# Interface mutations in a minibinder against a Bacillota DUF2087 domain-containing protein

Target sequence: MDQSHIITESETEKILGNYFKDGLDGKIETIPSKEKRKIILLQHIVKRFDQTKRYTEKEINEVLKGVHADYVSLRRYLIEYGFFDRNNDGSEYWMKH

Starting minibinder, 85 residues: NKELAERLYKFLEKLYREFTEPMFQFKDEPSRERYEKALEAYNIFMGVYKALLASGIMTEEQLKIMNAFAKTANRFMKKRKKIIQ

Predicted starting complex, target first:
């Protein structure tokens, strides 16, 4: 049995619970500064998006406002960490696979 | 005036976006030049932020978002100054 795998899943749940204090569908108070914590949160946040939809900047911003007031930083992190891509003028955003 | 507040909020958002660009470039590859570009954008953003904060016309939702922008900007500039020194 792989103890590290079980502990990793338990730690993921703890991290999500520490940031999403009002439930996993709610807001966070703080965007993590540590890379691993950011990735864990972003992996959960992308579940709020339709994989097949192309979003306008306004549409992606509205979803991210449901997570944190600094939706500009969240949007940049989604691009930076490879969860989303966009065209050159930022008129369309879509989830990467 | 709700329309004026919305236009000014959008202007502040634009200034914040213009700050985040050099901020992320500095994070990716630190340099004094990139710090100074981020600092210039930061000062412009903070000046407008303080004026709008004092205006009394921003909605509660707009204030919450604006304060989050300012908090992020302050934190980044403080940390990045230490890197250059």
């Amino acid at each position: 049995m792989d103890q590290s795998h079980i502990i990793t899943e338990s730690e993921t749940e703890k991290i999500l619970g520490n940031y999403f204090k009002d439930g996993l569908d709610g807001k966070i108070e703080t965007i993590p500064s540590k890379e691993k914590r950011k990735i864990i949160l972003l992996q959960h946040i992308v579940k709020r998006f339709d994989q097949t939809k192309r979003y306008t900047e306004k549409e992606i911003n509205e979803v991210l406002k449901g997570v944190h007031a600094d939706y500009v930083s969240l949007r940049r992190y989604l691009i930076e960490y490879g969860f989303f891509d966009r065209n050159n003028d930022g008129s369309e955003y879509w989830m990467k696979h | 005036n709700k329309e004026l507040a919305e236009r000014l909020y959008k202007f502040l958002e634009k200034l914040y976006r213009e700050f985040t660009e050099p901020m992320f470039q500095f994070k990716d590859e630190p340099s004094r030049e990139r710090y100074e570009k981020a600092l210039e954008a930061y000062n412009i953003f903070m000046g407008v932020y303080k004026a709008l904060l004092a205006s009394g016309i921003m909605t509660e939702e707009q204030l919450k978002i604006m304060n989050a922008f300012a908090k992020t900007a302050n934190r980044f500039m403080k940390k990045r100054k230490k890197i250059i020194q």

The site centred on target loop residues Ala69 and Asp70 and the helical residues that follow: Tyr71, Val72, Ser73, Arg75, Arg76, Tyr77 and Glu80. Binder helix 1 ran along this surface, while helix 3 covered the end nearest the loop. Structures and binding outcomes alike were computed, and nothing was measured. Each variant was built on the running best, initially the starting design, and ranked against it.

## Round 1: Y9I/K27L

With Y9I/K27L, the binder was predicted to bind far less avidly. In helix 1, binder Tyr9 had hydrogen-bonded to target Tyr71, and binder Lys27 had formed salt bridges with target Glu35 and Glu80. The variant could not be placed reliably on the target. Losing the aromatic ring, the positive charge or both may have been responsible.

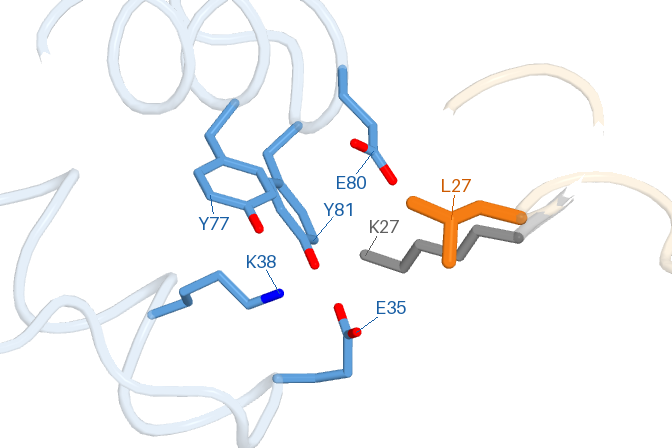
K27L overlaid on the earlier pose, with the old side chain gray, the new one orange, and target Glu35, Lys38 and Glu80 blue. Dashes in these pictures mark polar contacts in a single prediction; the text counts only contacts that most of the models share.

## Round 2: E13D/K27V

The E13D/K27V pair fell far below the running best in predicted binding. Binder Glu13, in helix 1, had both hydrogen-bonded to target Tyr71 and rested against it. Aspartate keeps the charge with less reach, and valine cannot form the salt bridges of binder Lys27. Either could have mattered, but no dependable complex emerged.

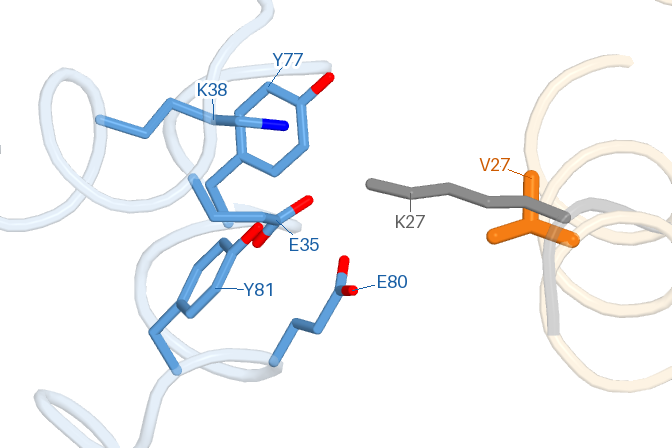
K27V overlaid on the earlier pose, near target Glu35, Lys38 and Glu80.

## Round 3: Y16N/F69M

According to the model, Y16N/F69M likely diminished binding greatly. Binder Tyr16 in helix 1 had hydrogen-bonded to target Asp70 and Ser73 and lain against Val72, while binder Phe69 in helix 3 had covered target Asp70, Tyr71 and Val72. Removing both rings plausibly stripped this shared patch of its packing, although the variant's position was uncertain.

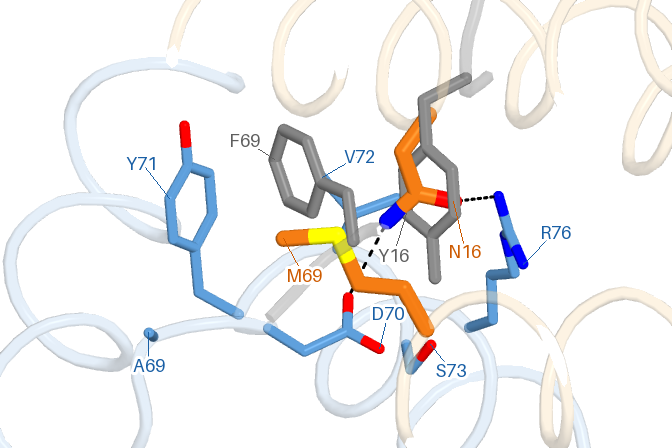
Y16N/F69M with target Asp70, Tyr71, Val72 and Ser73.

## Round 4: Y16N/I65V

The Y16N/I65V variant was predicted to engage the target far less strongly than the running best, and its binding mode was unresolved. Asparagine at binder position 16 was probably too short to reproduce the tyrosine's contacts. Valine also removed a carbon from binder Ile65, which had leaned on target Tyr71 from helix 3.

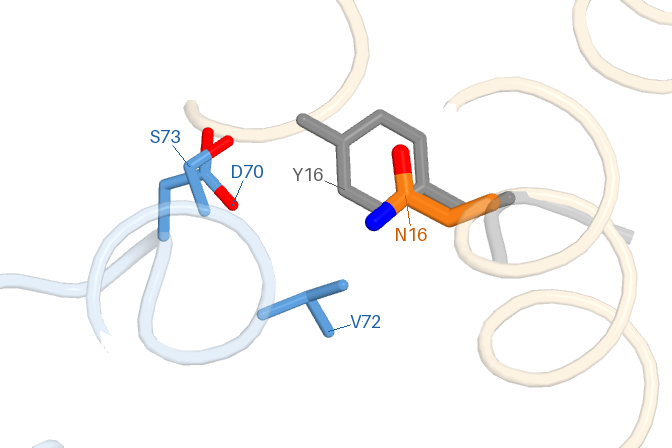
Y16N superimposed on the earlier pose, beside target Asp70, Val72 and Ser73.

## Round 5: Y16E/T72R

For Y16E/T72R, computed binding deteriorated sharply. Binder Tyr16 and Thr72, the latter in helix 3, had each hydrogen-bonded to target Asp70. Glutamate might repel that carboxylate, and arginine, despite its complementary charge, might be too long for the threonine's place. No trustworthy arrangement was available to check either idea.

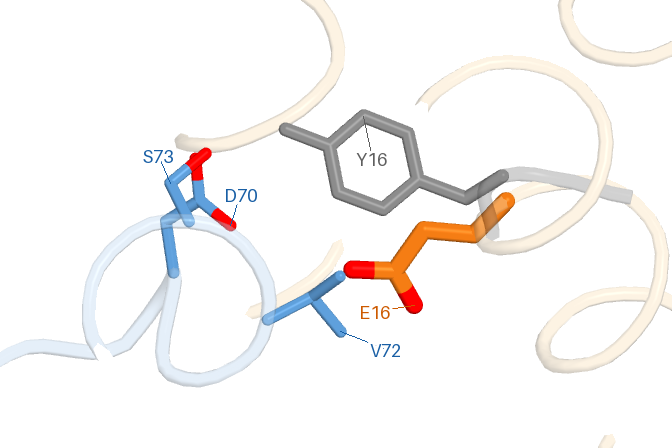
Y16E superimposed on the earlier pose, beside target Asp70, Val72 and Ser73.

## Round 6: F69Y/T72R

With F69Y/T72R, the binder was expected to bind much less avidly, and no clear placement was found. The mutations added a hydroxyl to the binder ring lying on target Asp70, Tyr71 and Val72, and removed the threonine hydroxyl that had bonded to Asp70. Burying a polar group can be costly, but the arginine was an equally plausible cause.

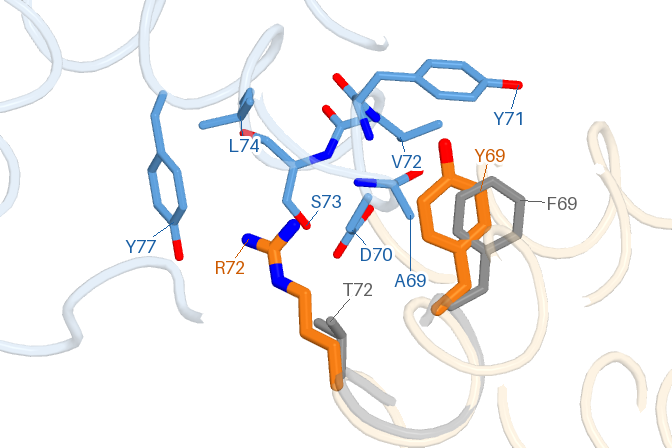
F69Y/T72R laid onto the earlier pose, with target Asp70, Tyr71, Val72 and Ser73.

## Round 7: T20V/F69I

The model indicated that T20V/F69I likely weakened binding severely. Binder Thr20, in helix 1, had only grazed target Val72 and Arg76, whereas binder Phe69 had been well packed. A branched isoleucine may have substituted poorly for the flat ring, though the uncertain complex and the accompanying valine left this open.

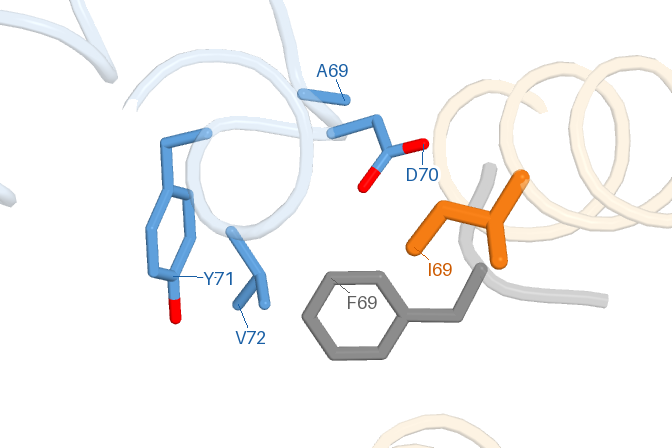
F69I with target Ala69, Asp70, Tyr71 and Val72.

## Round 8: E13D/F69M

The E13D/F69M pair was predicted to underperform the running best by a wide margin, with no convincing docked structure. Binder Glu13 and Phe69 had met target Tyr71 from different helices. Shortening one and replacing the other with flexible methionine may have loosened that hold. The starting design remained the running best.

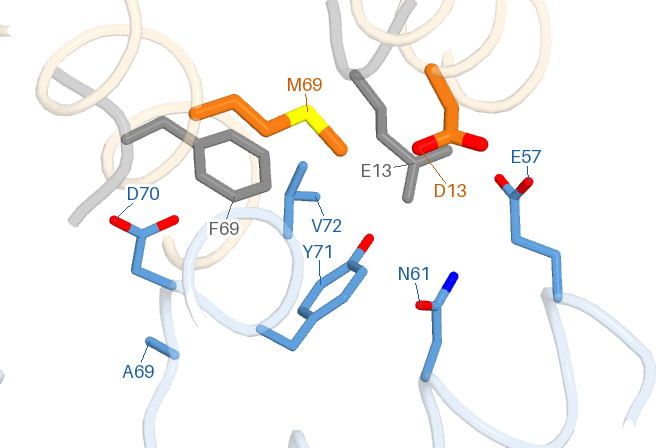
E13D/F69M with target Asn61, Asp70, Tyr71 and Val72.

## Round 9: E21D/D28R

The E21D/D28R variant was predicted to engage the target far more strongly than the running best. In helix 1, binder Asp21 kept the salt bridge that glutamate had made to target Arg76. Binder Asp28 had lacked a steady partner, but Arg28 paired with target Glu80, and binder Lys27 gained a hydrogen bond to target Tyr77.

Presenting a long, positive side chain to an acidic residue probably helped, although the shorter, less flexible Asp21 may also have contributed. Both mutations were carried forward.

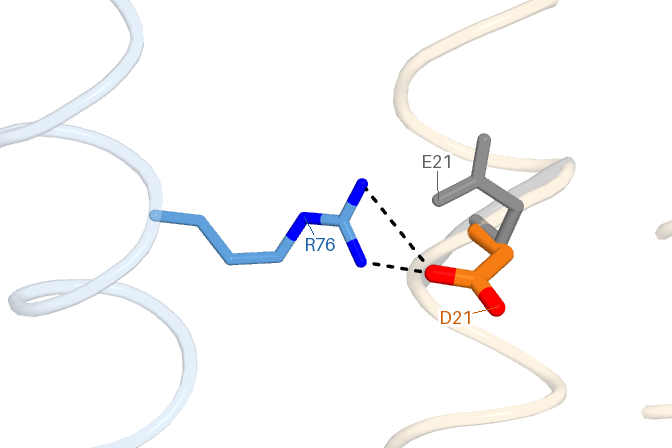
E21D beside target Arg76.

## Round 10: D21N/I65R

For D21N/I65R, modelled binding dropped steeply relative to the new running best. Asparagine removed the binder charge facing target Arg76, and arginine put a charge where binder Ile65 had offered target Tyr71 a nonpolar surface. Either mismatch could explain why the variant had no reliable placement.

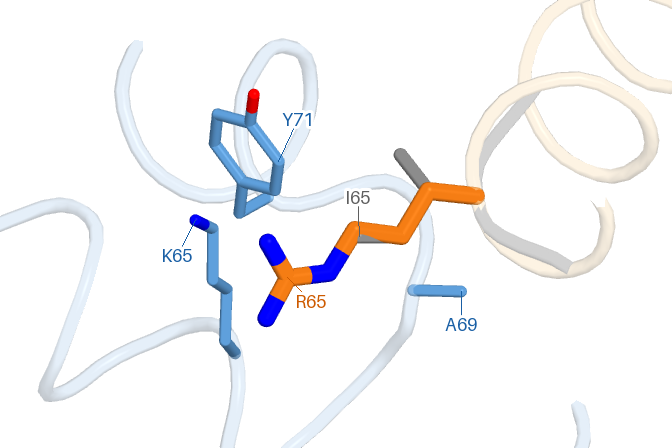
I65R overlaid on the earlier pose, near target Lys65, Ala69 and Tyr71.

## Round 11: D21E/T72I

With D21E/T72I, the binder was predicted to bind far less avidly, in no well-defined orientation. Glutamate at binder position 21 had previously reached target Arg76, whereas isoleucine could not replace the hydrogen bond from binder Thr72 to target Asp70. That made T72I a plausible cause, but reversing part of round 9 may have been costly too.

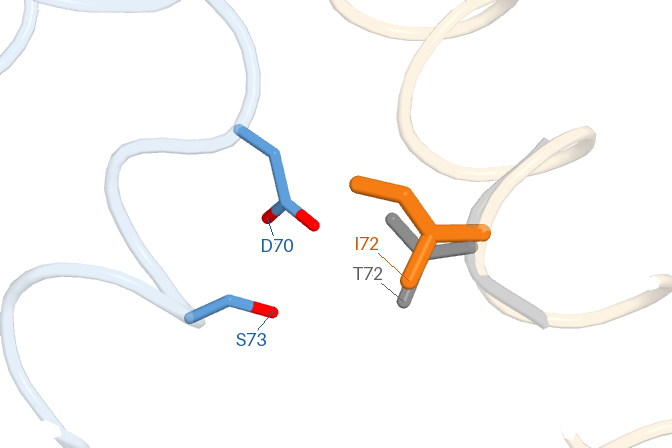
T72I overlaid on the earlier pose, near target Asp70 and Ser73.

## Round 12: R28K/A68E

The R28K/A68E pair trailed far behind the running best in computed binding. Although still positive, binder Lys28 did not sustain the salt bridge to target Glu80, suggesting that arginine's reach or geometry mattered. In helix 3, binder Ala68 had fitted against target Ala69 and Asp70. Glutamate instead touched target His68 and Ala69, perhaps displaced by its bulk or repelled by Asp70.

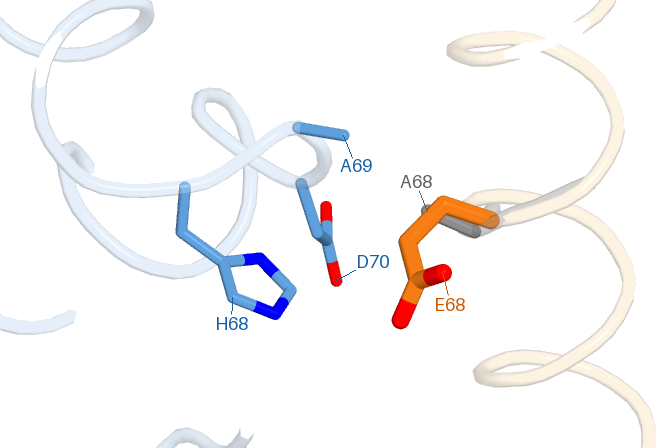
A68E with target His68, Ala69 and Asp70.

## Round 13: R28S/F69W

Judging from the model, R28S/F69W likely diminished binding. Serine gave up the salt bridge to target Glu80, while tryptophan retained the packing against target Asp70, Tyr71 and Val72. However, binder Arg17 lost its packing with target Val72, as did binder Ala68 with target Asp70. The larger ring thus appeared to fit, possibly at its neighbours' expense, but its effect could not be separated from that of R28S.

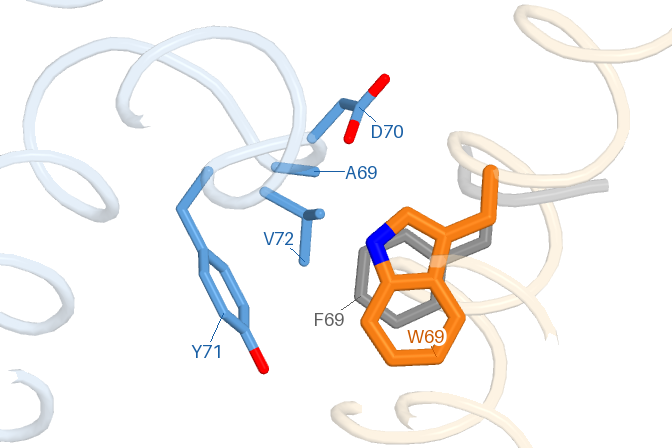
F69W with target Ala69, Asp70, Tyr71 and Val72.

## Round 14: T20D/F69Y

The T20D/F69Y variant was expected to engage the target much less strongly than the running best. Binder Thr20, by now hydrogen-bonded to target Arg76, gave way to an aspartate that bridged both Arg75 and Arg76. Binder Tyr69, however, kept only target Asp70 among the phenylalanine's partners.

The binder shifted: its Tyr16 traded a hydrogen bond to target Asp70 for contacts with Arg76, and target Tyr71 lost a hydrogen bond from binder Tyr9 and packing from Glu13. The new salt bridges apparently did not compensate for this disruption.

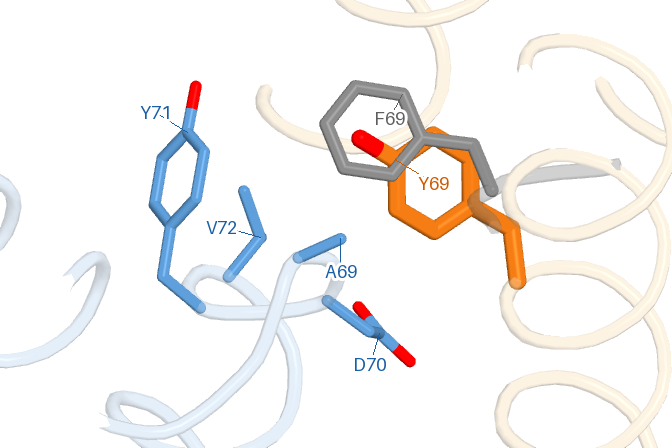
F69Y with target Ala69, Asp70, Tyr71 and Val72.

## Round 15: E13R/A68L

For E13R/A68L, predicted binding deteriorated greatly. Arginine reversed the charge of binder Glu13, a partner of target Tyr71, and leucine added bulk where binder Ala68 had sat against the target loop. A disrupted hydrogen bond and crowding were both possible, but the complex was too uncertain to show either.

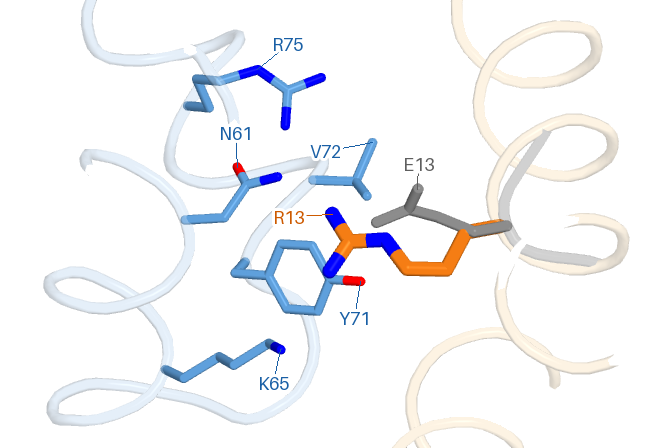
E13R laid onto the earlier pose, near target Lys65, Tyr71 and Arg75.

## Round 16: E13Q/K64R

With E13Q/K64R, the binder was modelled as binding far less avidly, without a credible position on the target. Glutamine preserved the length of binder Glu13 but not its charge, perhaps weakening the hydrogen bond to target Tyr71. In helix 3, replacing binder Lys64 with arginine retained a positive charge that had lain close to the target's own Lys27.

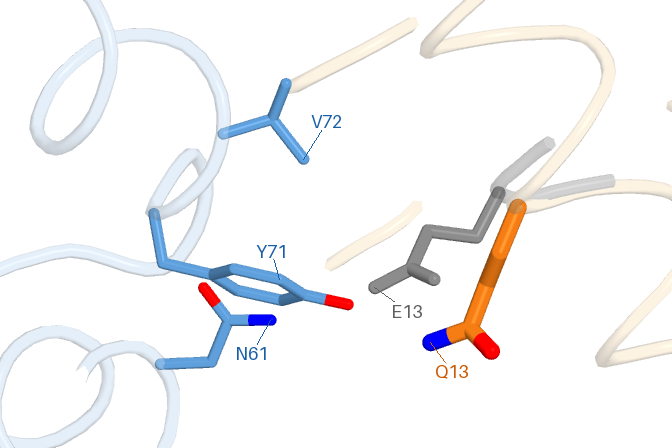
E13Q laid onto the earlier pose, near target Asn61, Tyr71 and Val72.

## Round 17: Y9F/R17S

The Y9F/R17S pair was predicted to outperform the running best. Binder Phe9 lost the hydrogen bond to target Tyr71 and only brushed it. Binder Arg17, in helix 1, had paired with target Glu57 and rested on Val72, but also lay near target Arg75. Serine made just glancing contact with target Val72, Arg75 and Arg76.

The lost contacts do not explain a gain, though relief of repulsion from Arg75 may have outweighed them. Both mutations were carried forward.

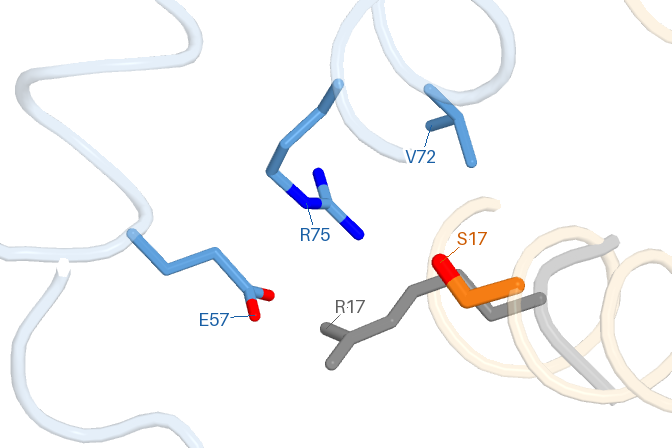
R17S with target Glu57, Val72 and Arg75.

## Round 18: S17D/R80A

According to the model, S17D/R80A likely enhanced binding. Where serine had made little contact, binder Asp17 formed salt bridges with target Arg75 and Arg76, a backbone hydrogen bond with Arg76, and packing with Val72. Binder Thr20 also settled against target Val72. These gains seemed to outweigh the nearby negative charge of target Glu57.

Binder position 80, in helix 3, had no persistent target contact before or after, although an indirect effect remained possible. Both mutations entered the running best.

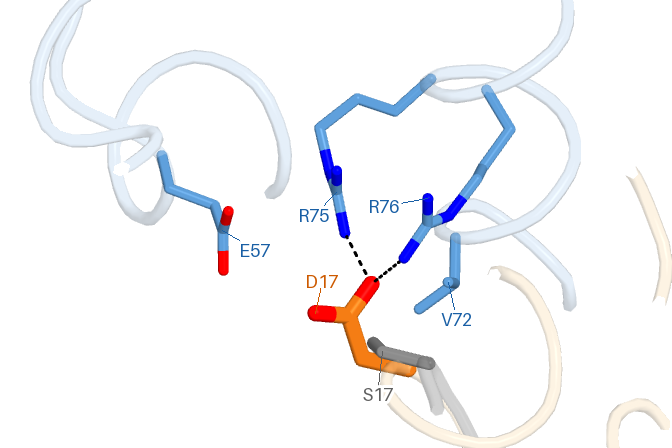
S17D with target Glu57, Val72, Arg75 and Arg76.

## Round 19: A68N/F69M

The A68N/F69M variant was predicted to engage the target far less strongly than the running best, and could not be positioned with confidence. Binder Ala68 had touched target Ala69, next to binder Phe69 on target Asp70, Tyr71 and Val72. A larger polar side chain and the loss of the ring may have spoiled this close fit. Neither mutation was retained.

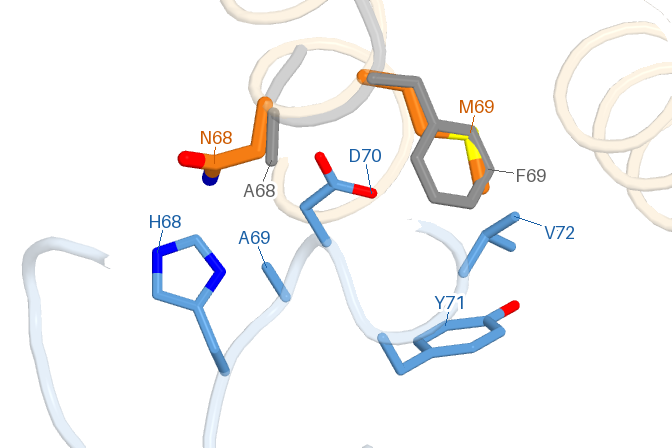
A68N/F69M superimposed on the earlier pose, with target His68 through Val72.

## The overall best design

The best design carried Y9F/R17D/E21D/D28R/R80A relative to the start. It ranked far above the starting design in predicted binding, and its interface was modelled with confidence.

Final sequence: NKELAERLFKFLEKLYDEFTDPMFQFKREPSRERYEKALEAYNIFMGVYKALLASGIMTEEQLKIMNAFAKTANRFMKKAKKIIQ

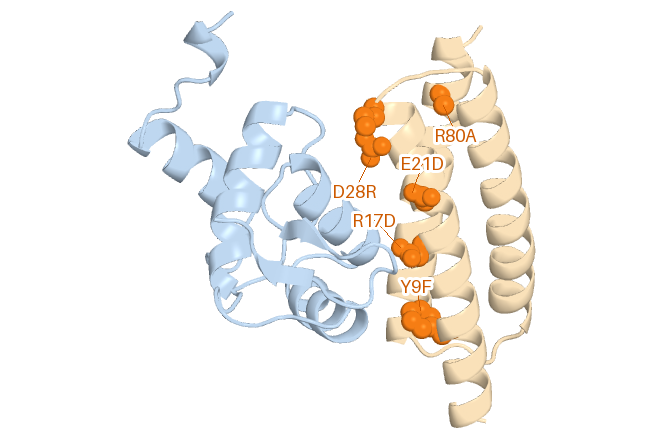
The final complex, with the target pale blue, the binder pale orange, and side chains differing from the start as orange spheres.

## What the predictions favor

Around target Asp70, Tyr71 and Val72, the predictions favor aromatic packing supported by hydrogen bonds. Binder Tyr16 and Phe69 supply the rings, and the hydroxyls of binder Tyr16 and Thr72 suit target Asp70. Target Tyr71 is met by a full-length acid at binder position 13 and a nonpolar isoleucine at 65, while a small alanine at 68 fits the loop. A hydroxyl at binder position 9 appears dispensable.

Farther along the site, they favor complementary charges: aspartates at binder positions 17 and 21 for the target's Arg75/Arg76 patch, and arginine at 28 for target Glu80. Between them, binder Thr20 and Lys27 hydrogen-bond to target Arg76 and Tyr77, respectively. Binder Phe24, which was never varied, lies across target Arg76, Tyr77 and Glu80.

On the binder, the predictions disfavor removing the rings at 16 or 69, adding a hydroxyl at 69, shortening or neutralizing Glu13, enlarging Ala68 and replacing Thr72. They also disfavor salt bridges gained at the expense of the contacts around target Tyr71. Because mutations were always tested in pairs, each preference at a single position remains an inference.